# A helical minibinder against a bacterial putative zinc protease domain

A single tryptophan stands out among the strands and loops of this binding site, with smaller nonpolar residues and both kinds of charge for company. The target is a bacterial protein containing a putative ATP-dependent zinc protease domain, and the binder has 73 residues.

Target sequence: MSGPRRNRRGRRRLTTIGWRERVSLPDFDLTRIRAKIDTGAQTSALHAVRPEFTEQDDGEWISFELYPRRRSRRDAVRVSAKIVDRRWIKSSNGERELRPVISTQLELGDEAWEAEFTLTNRDSMSYRMILGRSALRGRFTIDSGLSYLLSGGE

Starting binder: MNKEEKKAYKQAKKFAEKLYDQGKPKKQIKKEVIEFFKKKQNPNKKESSDELFPIVVLLYYMVKDVVKEKKKQ

Computed backbone of the complex, before any changes:
Amino acid sequence: MSGPRRNRRGRRRLTTIGWRERVSLPDFDLTRIRAKIDTGAQTSALHAVRPEFTEQDDGEWISFELYPRRRSRRDAVRVSAKIVDRRWIKSSNGERELRPVISTQLELGDEAWEAEFTLTNRDSMSYRMILGRSALRGRFTIDSGLSYLLSGGE
Amino acid sequence: MNKEEKKAYKQAKKFAEKLYDQGKPKKQIKKEVIEFFKKKQNPNKKESSDELFPIVVLLYYMVKDVVKEKKKQ
Repeated sequence: MSGPRRNRRGRRRLTTIGWRERVSLPDFDLTRIRAKIDTGAQTSALHAVRPEFTEQDDGEWISFELYPRRRSRRDAVRVSAKIVDRRWIKSSNGERELRPVISTQLELGDEAWEAEFTLTNRDSMSYRMILGRSALRGRFTIDSGLSYLLSGGE
Repeated sequence: MNKEEKKAYKQAKKFAEKLYDQGKPKKQIKKEVIEFFKKKQNPNKKESSDELFPIVVLLYYMVKDVVKEKKKQ
């Protein structure tokens, strides 16, 4: 399912999410992944390690490892996705980094859509996934004082 | 990148061009260039792929671009 279901209805309000939520990445068979909502970022980012690039008939692919569990590296999951772009991303410290960009299905609450993620090492960050403006546009409003409004509980 | 990483990157690019001229396939060039760069940075240090992730991406695209440019010639 793509796009907000009620944008054409005019008076329909967007669903409110907190400054952090738990989301699913169904293409990777992952659920309840913590994500920070980061309106300072245009494109979402996902912590990835041990990248391997593969050329296939339909384009270039990348396989990589994700850590779905908070504060654990023991349960790394290896996944693959098609590379849709490469982008230079300027981090909050001003340094630029070239990142592959993938597109994969993202689920949050009742919404499911294709979202772009830059892949990078976020080992030093408290959130391995951030959702940027491009993933959120037209779908949600954000309450900066609340957490996990759609993902149920802690 | 720091000064030493920039130097190693330039050497890695020259190495990629040499491997292409030797007729090696792109997949092998990518593998050898990444190994070349790692040894230039940390000849005696145990490897950590997590620490090298941004560089691996950069080198991958550098090799792809070298091969693409060489094919135009």

All structures and effects on binding described here come from computation, not experiment.

At the start, binder helix 3 supplies most of the interface, from D50 and F53 at the target's loops to Y61 and D65 at target R86. Helix 2 adds salt bridges from K26 and K30 to target E55. Each step makes substitutions in the running best, initially the starting binder, and is compared with it.

## Along helix 3

Step 1 makes F53G, and the variant is a weaker predicted binder than the running best. The binder's phenylalanine lies against target A48, V49, P51, L119 and T120, whereas glycine makes no lasting contact. Binder D50 also slips off target V49. Leaving this largely nonpolar patch uncovered is the likely cost, and glycine's low helix propensity may add to it.

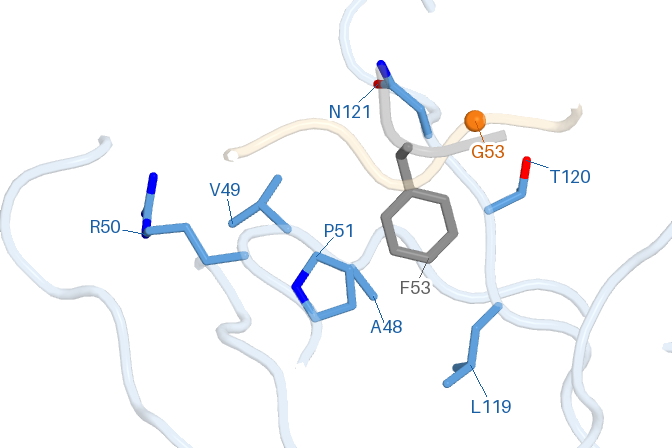
F53G near target A48, V49, P51, L119 and T120, with the old side chain gray, the new one orange and target residues blue. Only one of the repeated predictions is pictured each time, with dashes for its possible hydrogen bonds; the text counts only contacts that most of the models share.

Step 2 combines K26R, V57R and K64P, which seem to hurt predicted binding badly. The model no longer places the binder reliably. Previously, binder K26 and K64 paired with target E55 and E60, and binder V57 rested on target P100. A bulky charge at a nonpolar contact and a proline within a helix are both plausible culprits.

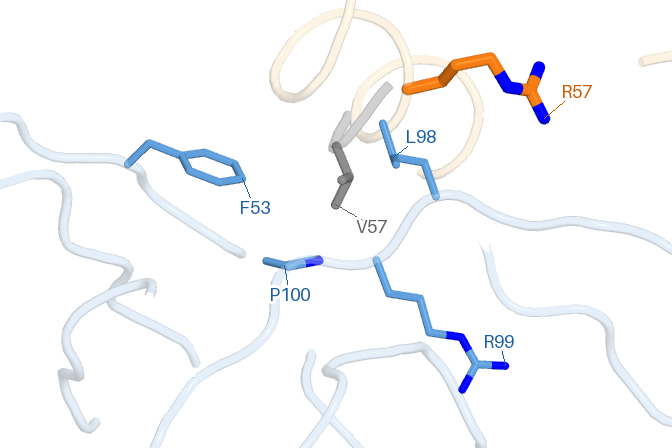
V57R, laid onto the earlier design's pose, near target F53, L98, R99 and P100.

Step 3 brings D50E, V56I and Y61F, and with them the complex is expected to be more stable. Binder I56 now reaches target P51, which valine only grazed. Binder F61 keeps the tyrosine's contacts with target R86 and L98 and adds P100. Binder E50 retains the salt bridges to target R50 and R73 and gains a hydrogen bond to target Y67, though it sits near the like-charged target D123. Fuller nonpolar packing may explain the gain, but no substitution can claim it alone. All three carry forward.

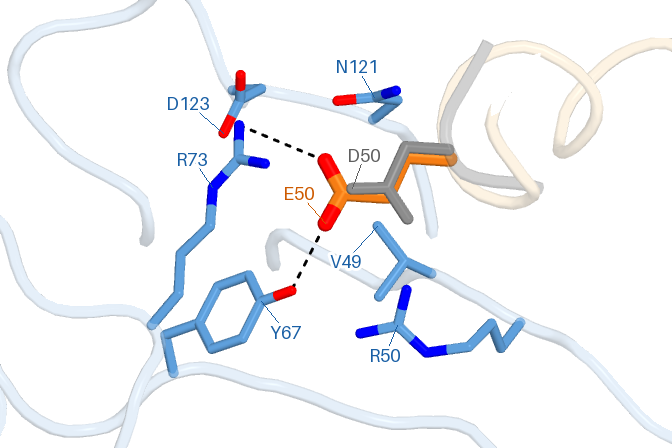
D50E among target V49, R50, Y67, R73, N121 and D123.

Step 4 makes Y60I, giving a weaker predicted binder. The tyrosine leans on target F53 and E60 and hydrogen-bonds to that glutamate, while isoleucine keeps only the contact with target F53. Binder I56 and K64 lose packing too. Tyrosine apparently suits this spot because its ring serves a nonpolar neighbor while its hydroxyl serves a charged one.

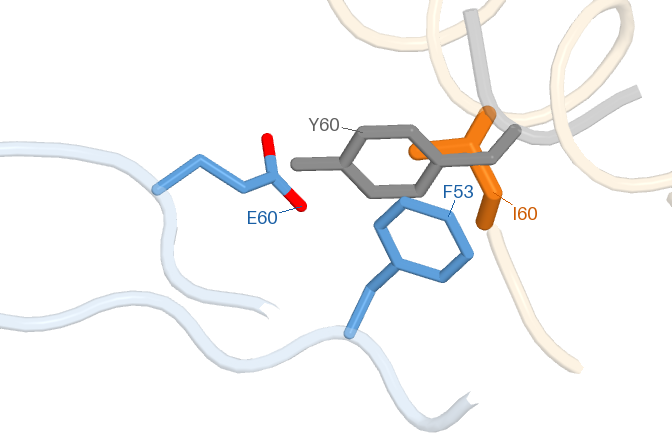
Y60I beside target F53 and E60.

Step 5 pairs V57M with Y60L, and predicted binding suffers greatly. No dependable pose emerges. Leucine cannot supply the tyrosine's hydrogen bond to target E60, and methionine may be too long for the valine's place on target P100, but their effects cannot be separated.

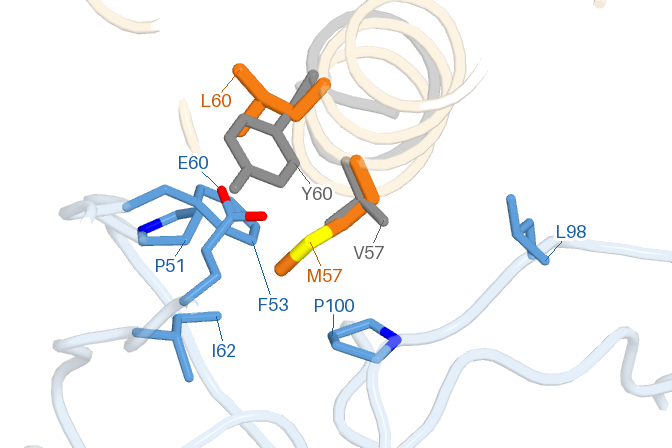
V57M and Y60L near target P51, F53, E60 and P100.

## The loop patch and the surface around target R86

Step 6 introduces F53N and I56W, and the complex is expected to be about as stable as before. Neither new side chain holds a steady contact, and binder E50 loses its hydrogen bonds. However, binder L52 now settles against target P51 and L119, covering part of the phenylalanine's former patch. That may compensate, although the contacts do not fully explain the tie. The running best is unchanged.

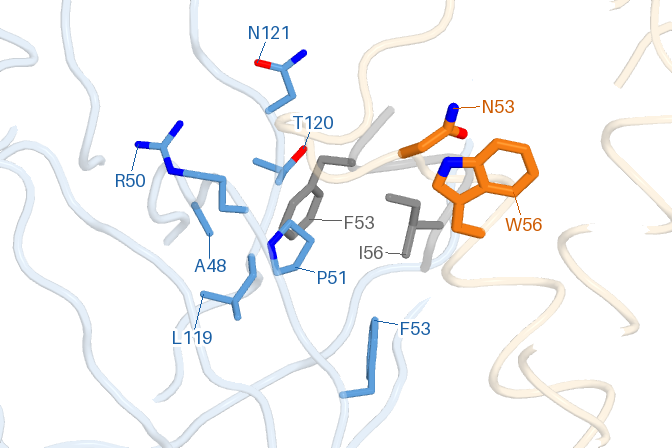
F53N and I56W near target A48, P51, F53, L119 and T120.

Step 7 makes F61K, a far weaker binder in the prediction. The ring had covered target R86, L98 and P100, and with lysine the binder has no convincing placement. Losing that broad nonpolar face while bringing a positive charge toward an arginine probably explains this single substitution's large effect.

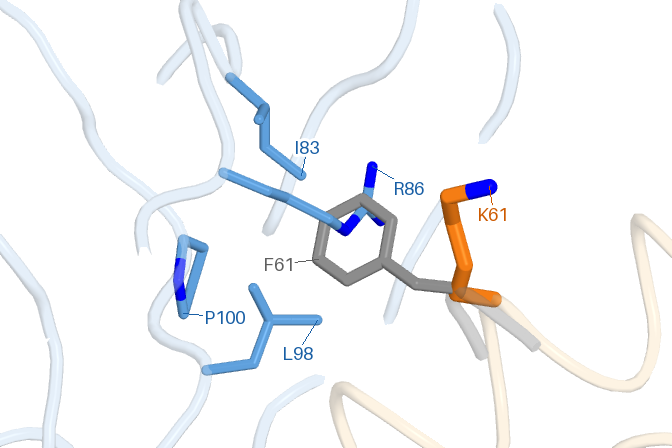
F61K beside target I83, R86, L98 and P100.

Step 8 makes K64V, which seems to help predicted binding. The lysine formed a salt bridge with target E60 but also lay close to the positive target R86. Valine hardly reaches either, and binder K26 takes over the pairing with target E60. Binder S49 and E50 make new contacts with target N121, while E50 gives up target V49, R50 and Y67. Removing the repulsion while another lysine supplies the salt bridge is a plausible explanation. V64 carries forward.

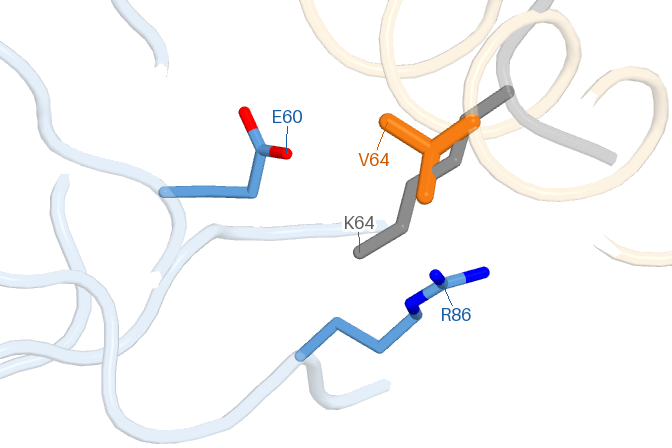
K64V with target E60 and R86.

## The aromatic positions and their neighbors

Step 9 combines F53I, L58M and Y60L, and the complex is expected to be much less stable. The model cannot settle on a pose. Two aromatic rings disappear together, one from the patch around target P51 and one from target F53 and E60, while the leucine against target W88 and L98 also changes. The loss fits the earlier Y60I result but cannot be assigned to one position.

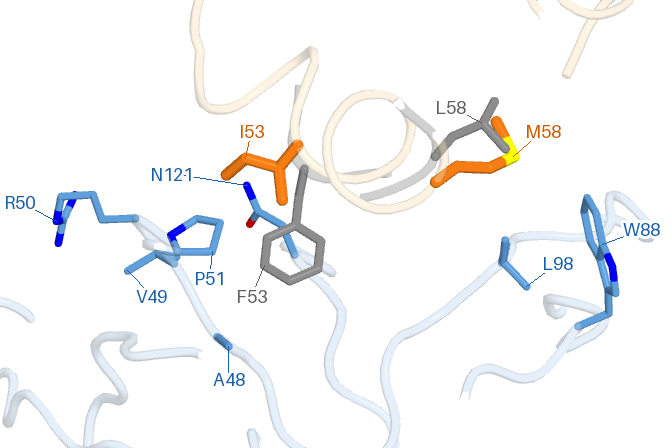
F53I and L58M near target A48, P51, W88, L98 and N121.

Step 10 makes K26G, F53W and F61Y, yielding a much weaker predicted binder. Glycine forfeits the salt bridges to target E55 and E60, although binder K30 picks up E55. Tryptophan stays on the loop patch but misses target A48. Tyrosine keeps target R86 and L98 but loses I83 and P100. Both charge pairing and packing deteriorate, so the larger side chains seem to offer no better fit.

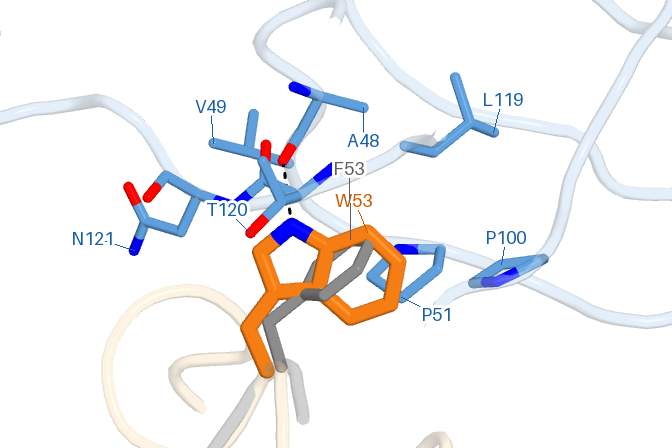
F53W among target A48, P51, L119, T120 and N121.

Step 11 brings L58I, Y60R and F61T, which appear to hurt modelled binding. Isoleucine preserves the contacts with target W88 and L98. Arginine forms salt bridges with target E55 and E60, but binder K26 loses those same partners. Threonine hydrogen-bonds to target R86 yet no longer reaches target I83 or P100. The new polar interactions apparently do not make up for the lost packing and the displaced lysine.

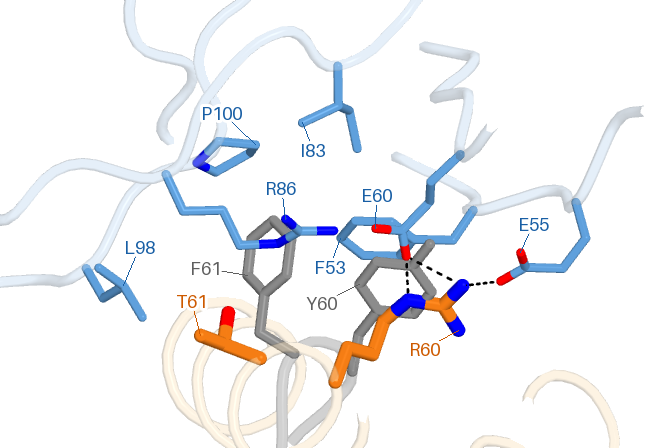
F61T and Y60R near target F53, E55, E60, R86, L98 and P100.

## Helix 2 and the early turns of helix 3

Step 12 introduces K30H and S49E, and the complex is expected to be more stable. Histidine lies against target F53, where lysine had hydrogen-bonded to the backbone. Glutamate trades the serine's backbone hydrogen bond with target N121 for a salt bridge to target R50, which binder E50 had released in step 8. Either match, ring to ring or acid to base, could outweigh binder L58 losing touch with target L98. Both substitutions carry forward.

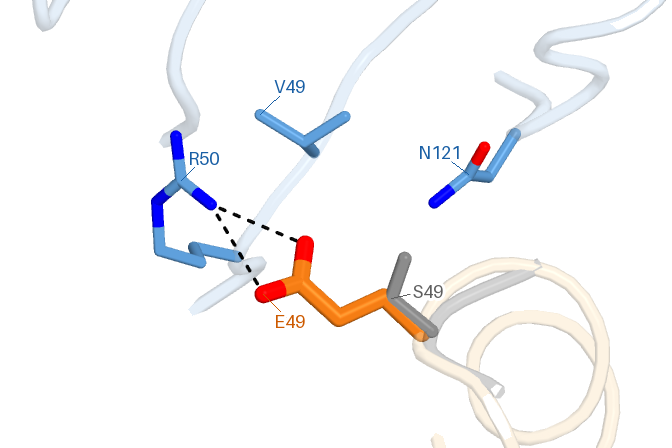
S49E near target V49, R50 and N121.

Step 13 makes P54Q, a roughly equivalent binder in the prediction. Glutamine rests against target E97 just as proline did. Binder E50 gains a hydrogen bond to the backbone of target D123 and binder I56 reaches target F53, but binder E49 loses its salt bridge. These shifts may cancel out, and the running best keeps proline.

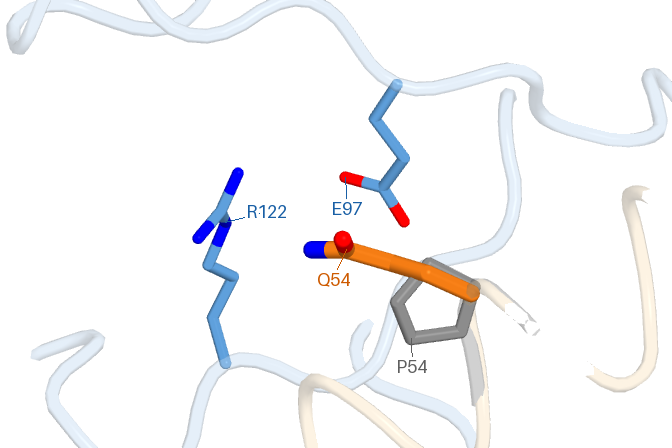
P54Q beside target E97 and R122.

Step 14 combines E49L, F53W and I56V, which seem to weaken predicted binding. Leucine cannot pair with target R50, and the shorter valine withdraws from target P51. Tryptophan keeps all the phenylalanine's partners and adds target V49. Any benefit from that wider coverage is apparently too small to offset the losses around it.

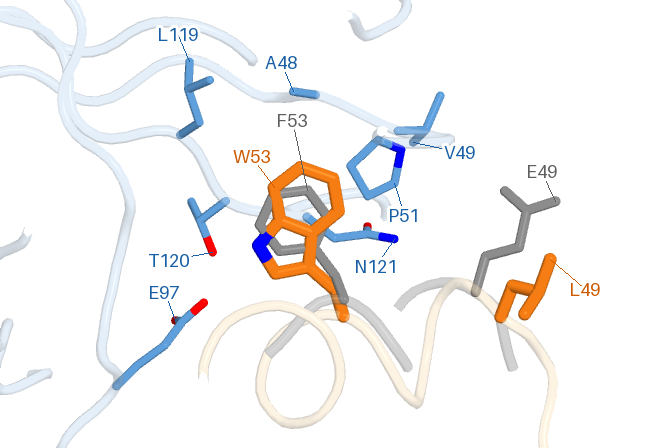
F53W and E49L near target A48, V49, P51, L119 and N121.

## The nonpolar face of helix 3 and its edges

Step 15 makes V57S, Y60K and V64A, and the expected complex is far less stable, with no trustworthy pose. Binder V64 had little contact to lose. The likelier causes are serine replacing the valine on target R99 and P100, and lysine replacing the tyrosine on target F53 and E60. A charge complementary to target E60 is not enough in this combination.

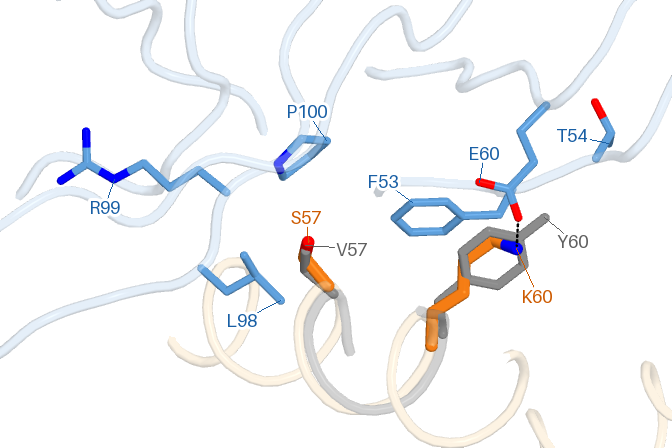
V57S and Y60K near target F53, E60, R99 and P100.

Step 16 brings E50V, I56V and L58A, producing a weaker predicted binder. Valine at binder position 50 keeps target N121 but loses R122. Binder V56 only brushes target P51, and alanine falls short of target W88. Every side chain shrinks, so thinner packing is the probable common cause.

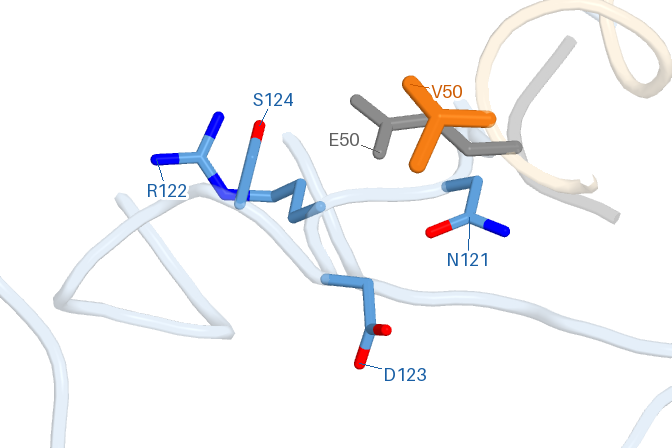
E50V beside target N121, R122, D123 and S124.

Step 17 combines L58F, F61Q and D65N, which seem to damage modelled binding severely. The new phenylalanine still meets target W88. Glutamine hydrogen-bonds to target R86 but abandons target I83 and P100, much as threonine did, and neutral asparagine loses the salt bridge to target R86. A hydrogen bond appears to be a poor exchange for a ring and a charge pair.

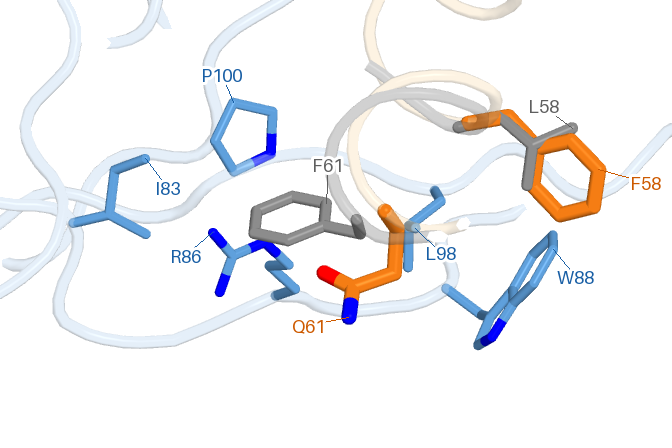
F61Q and L58F among target I83, R86, W88, L98 and P100.

Step 18 pairs E32I with P54Q, and the complex should be about as stable as before, by prediction. Binder position 32, on helix 2, has no lasting target contact with either side chain. Glutamine again lies against target E97, with binder E50 gaining its hydrogen bond and binder E49 losing its salt bridge. Neither substitution is kept.

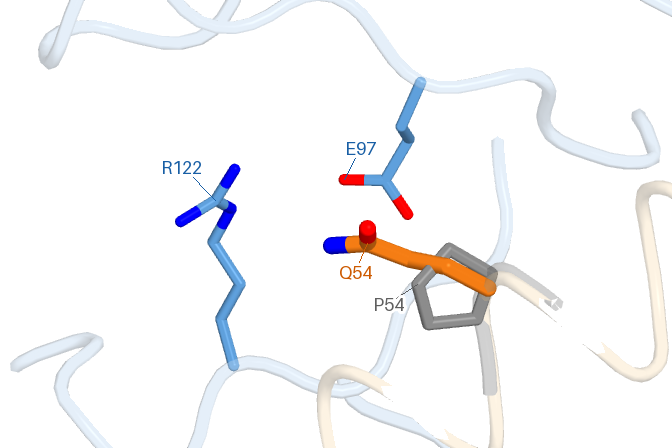
P54Q with target E97 and R122.

## The whole interface

The best design is the one from step 12, carrying K30H, S49E, D50E, V56I, Y61F and K64V. Its modelled interface is confident, and it is predicted to bind far better than the starting binder.

Final binder: MNKEEKKAYKQAKKFAEKLYDQGKPKKQIHKEVIEFFKKKQNPNKKESEEELFPIIVLLYFMVVDVVKEKKKQ

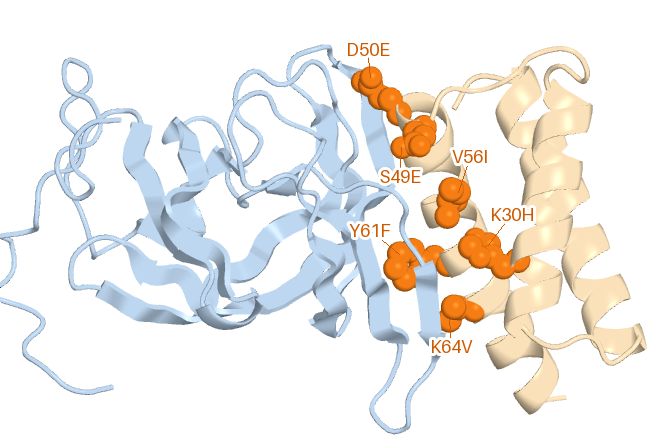
The final complex, with the target pale blue, the binder pale orange and side chains that differ from the start as orange spheres.

The predictions favor a helix presenting three aromatic side chains. Binder F53 covers the patch formed by target A48, P51, L119 and T120, though L52 may partly stand in for it. Binder Y60 offers a ring to target F53 and a hydroxyl to target E60. Binder F61 spans target I83, R86, L98 and P100. Between them, the favored designs place aliphatic side chains: I56 on target P51, V57 on target R99 and P100, and L58 on target W88. Evidence for these three comes only from combined substitutions.

Around that core, the predictions favor binder K26 facing target E55 and E60, H30 against target F53, E50 along target N121 and R122, and acids at binder positions 49 and 65 facing target R50 and R86. Binder position 64 does better with valine than lysine, while position 54 accepts proline or glutamine. The predictions argue against positive charge near target R86, leaving the loop patch bare, shrinking several packing residues at once, and giving up the aromatic rings at binder positions 60 and 61.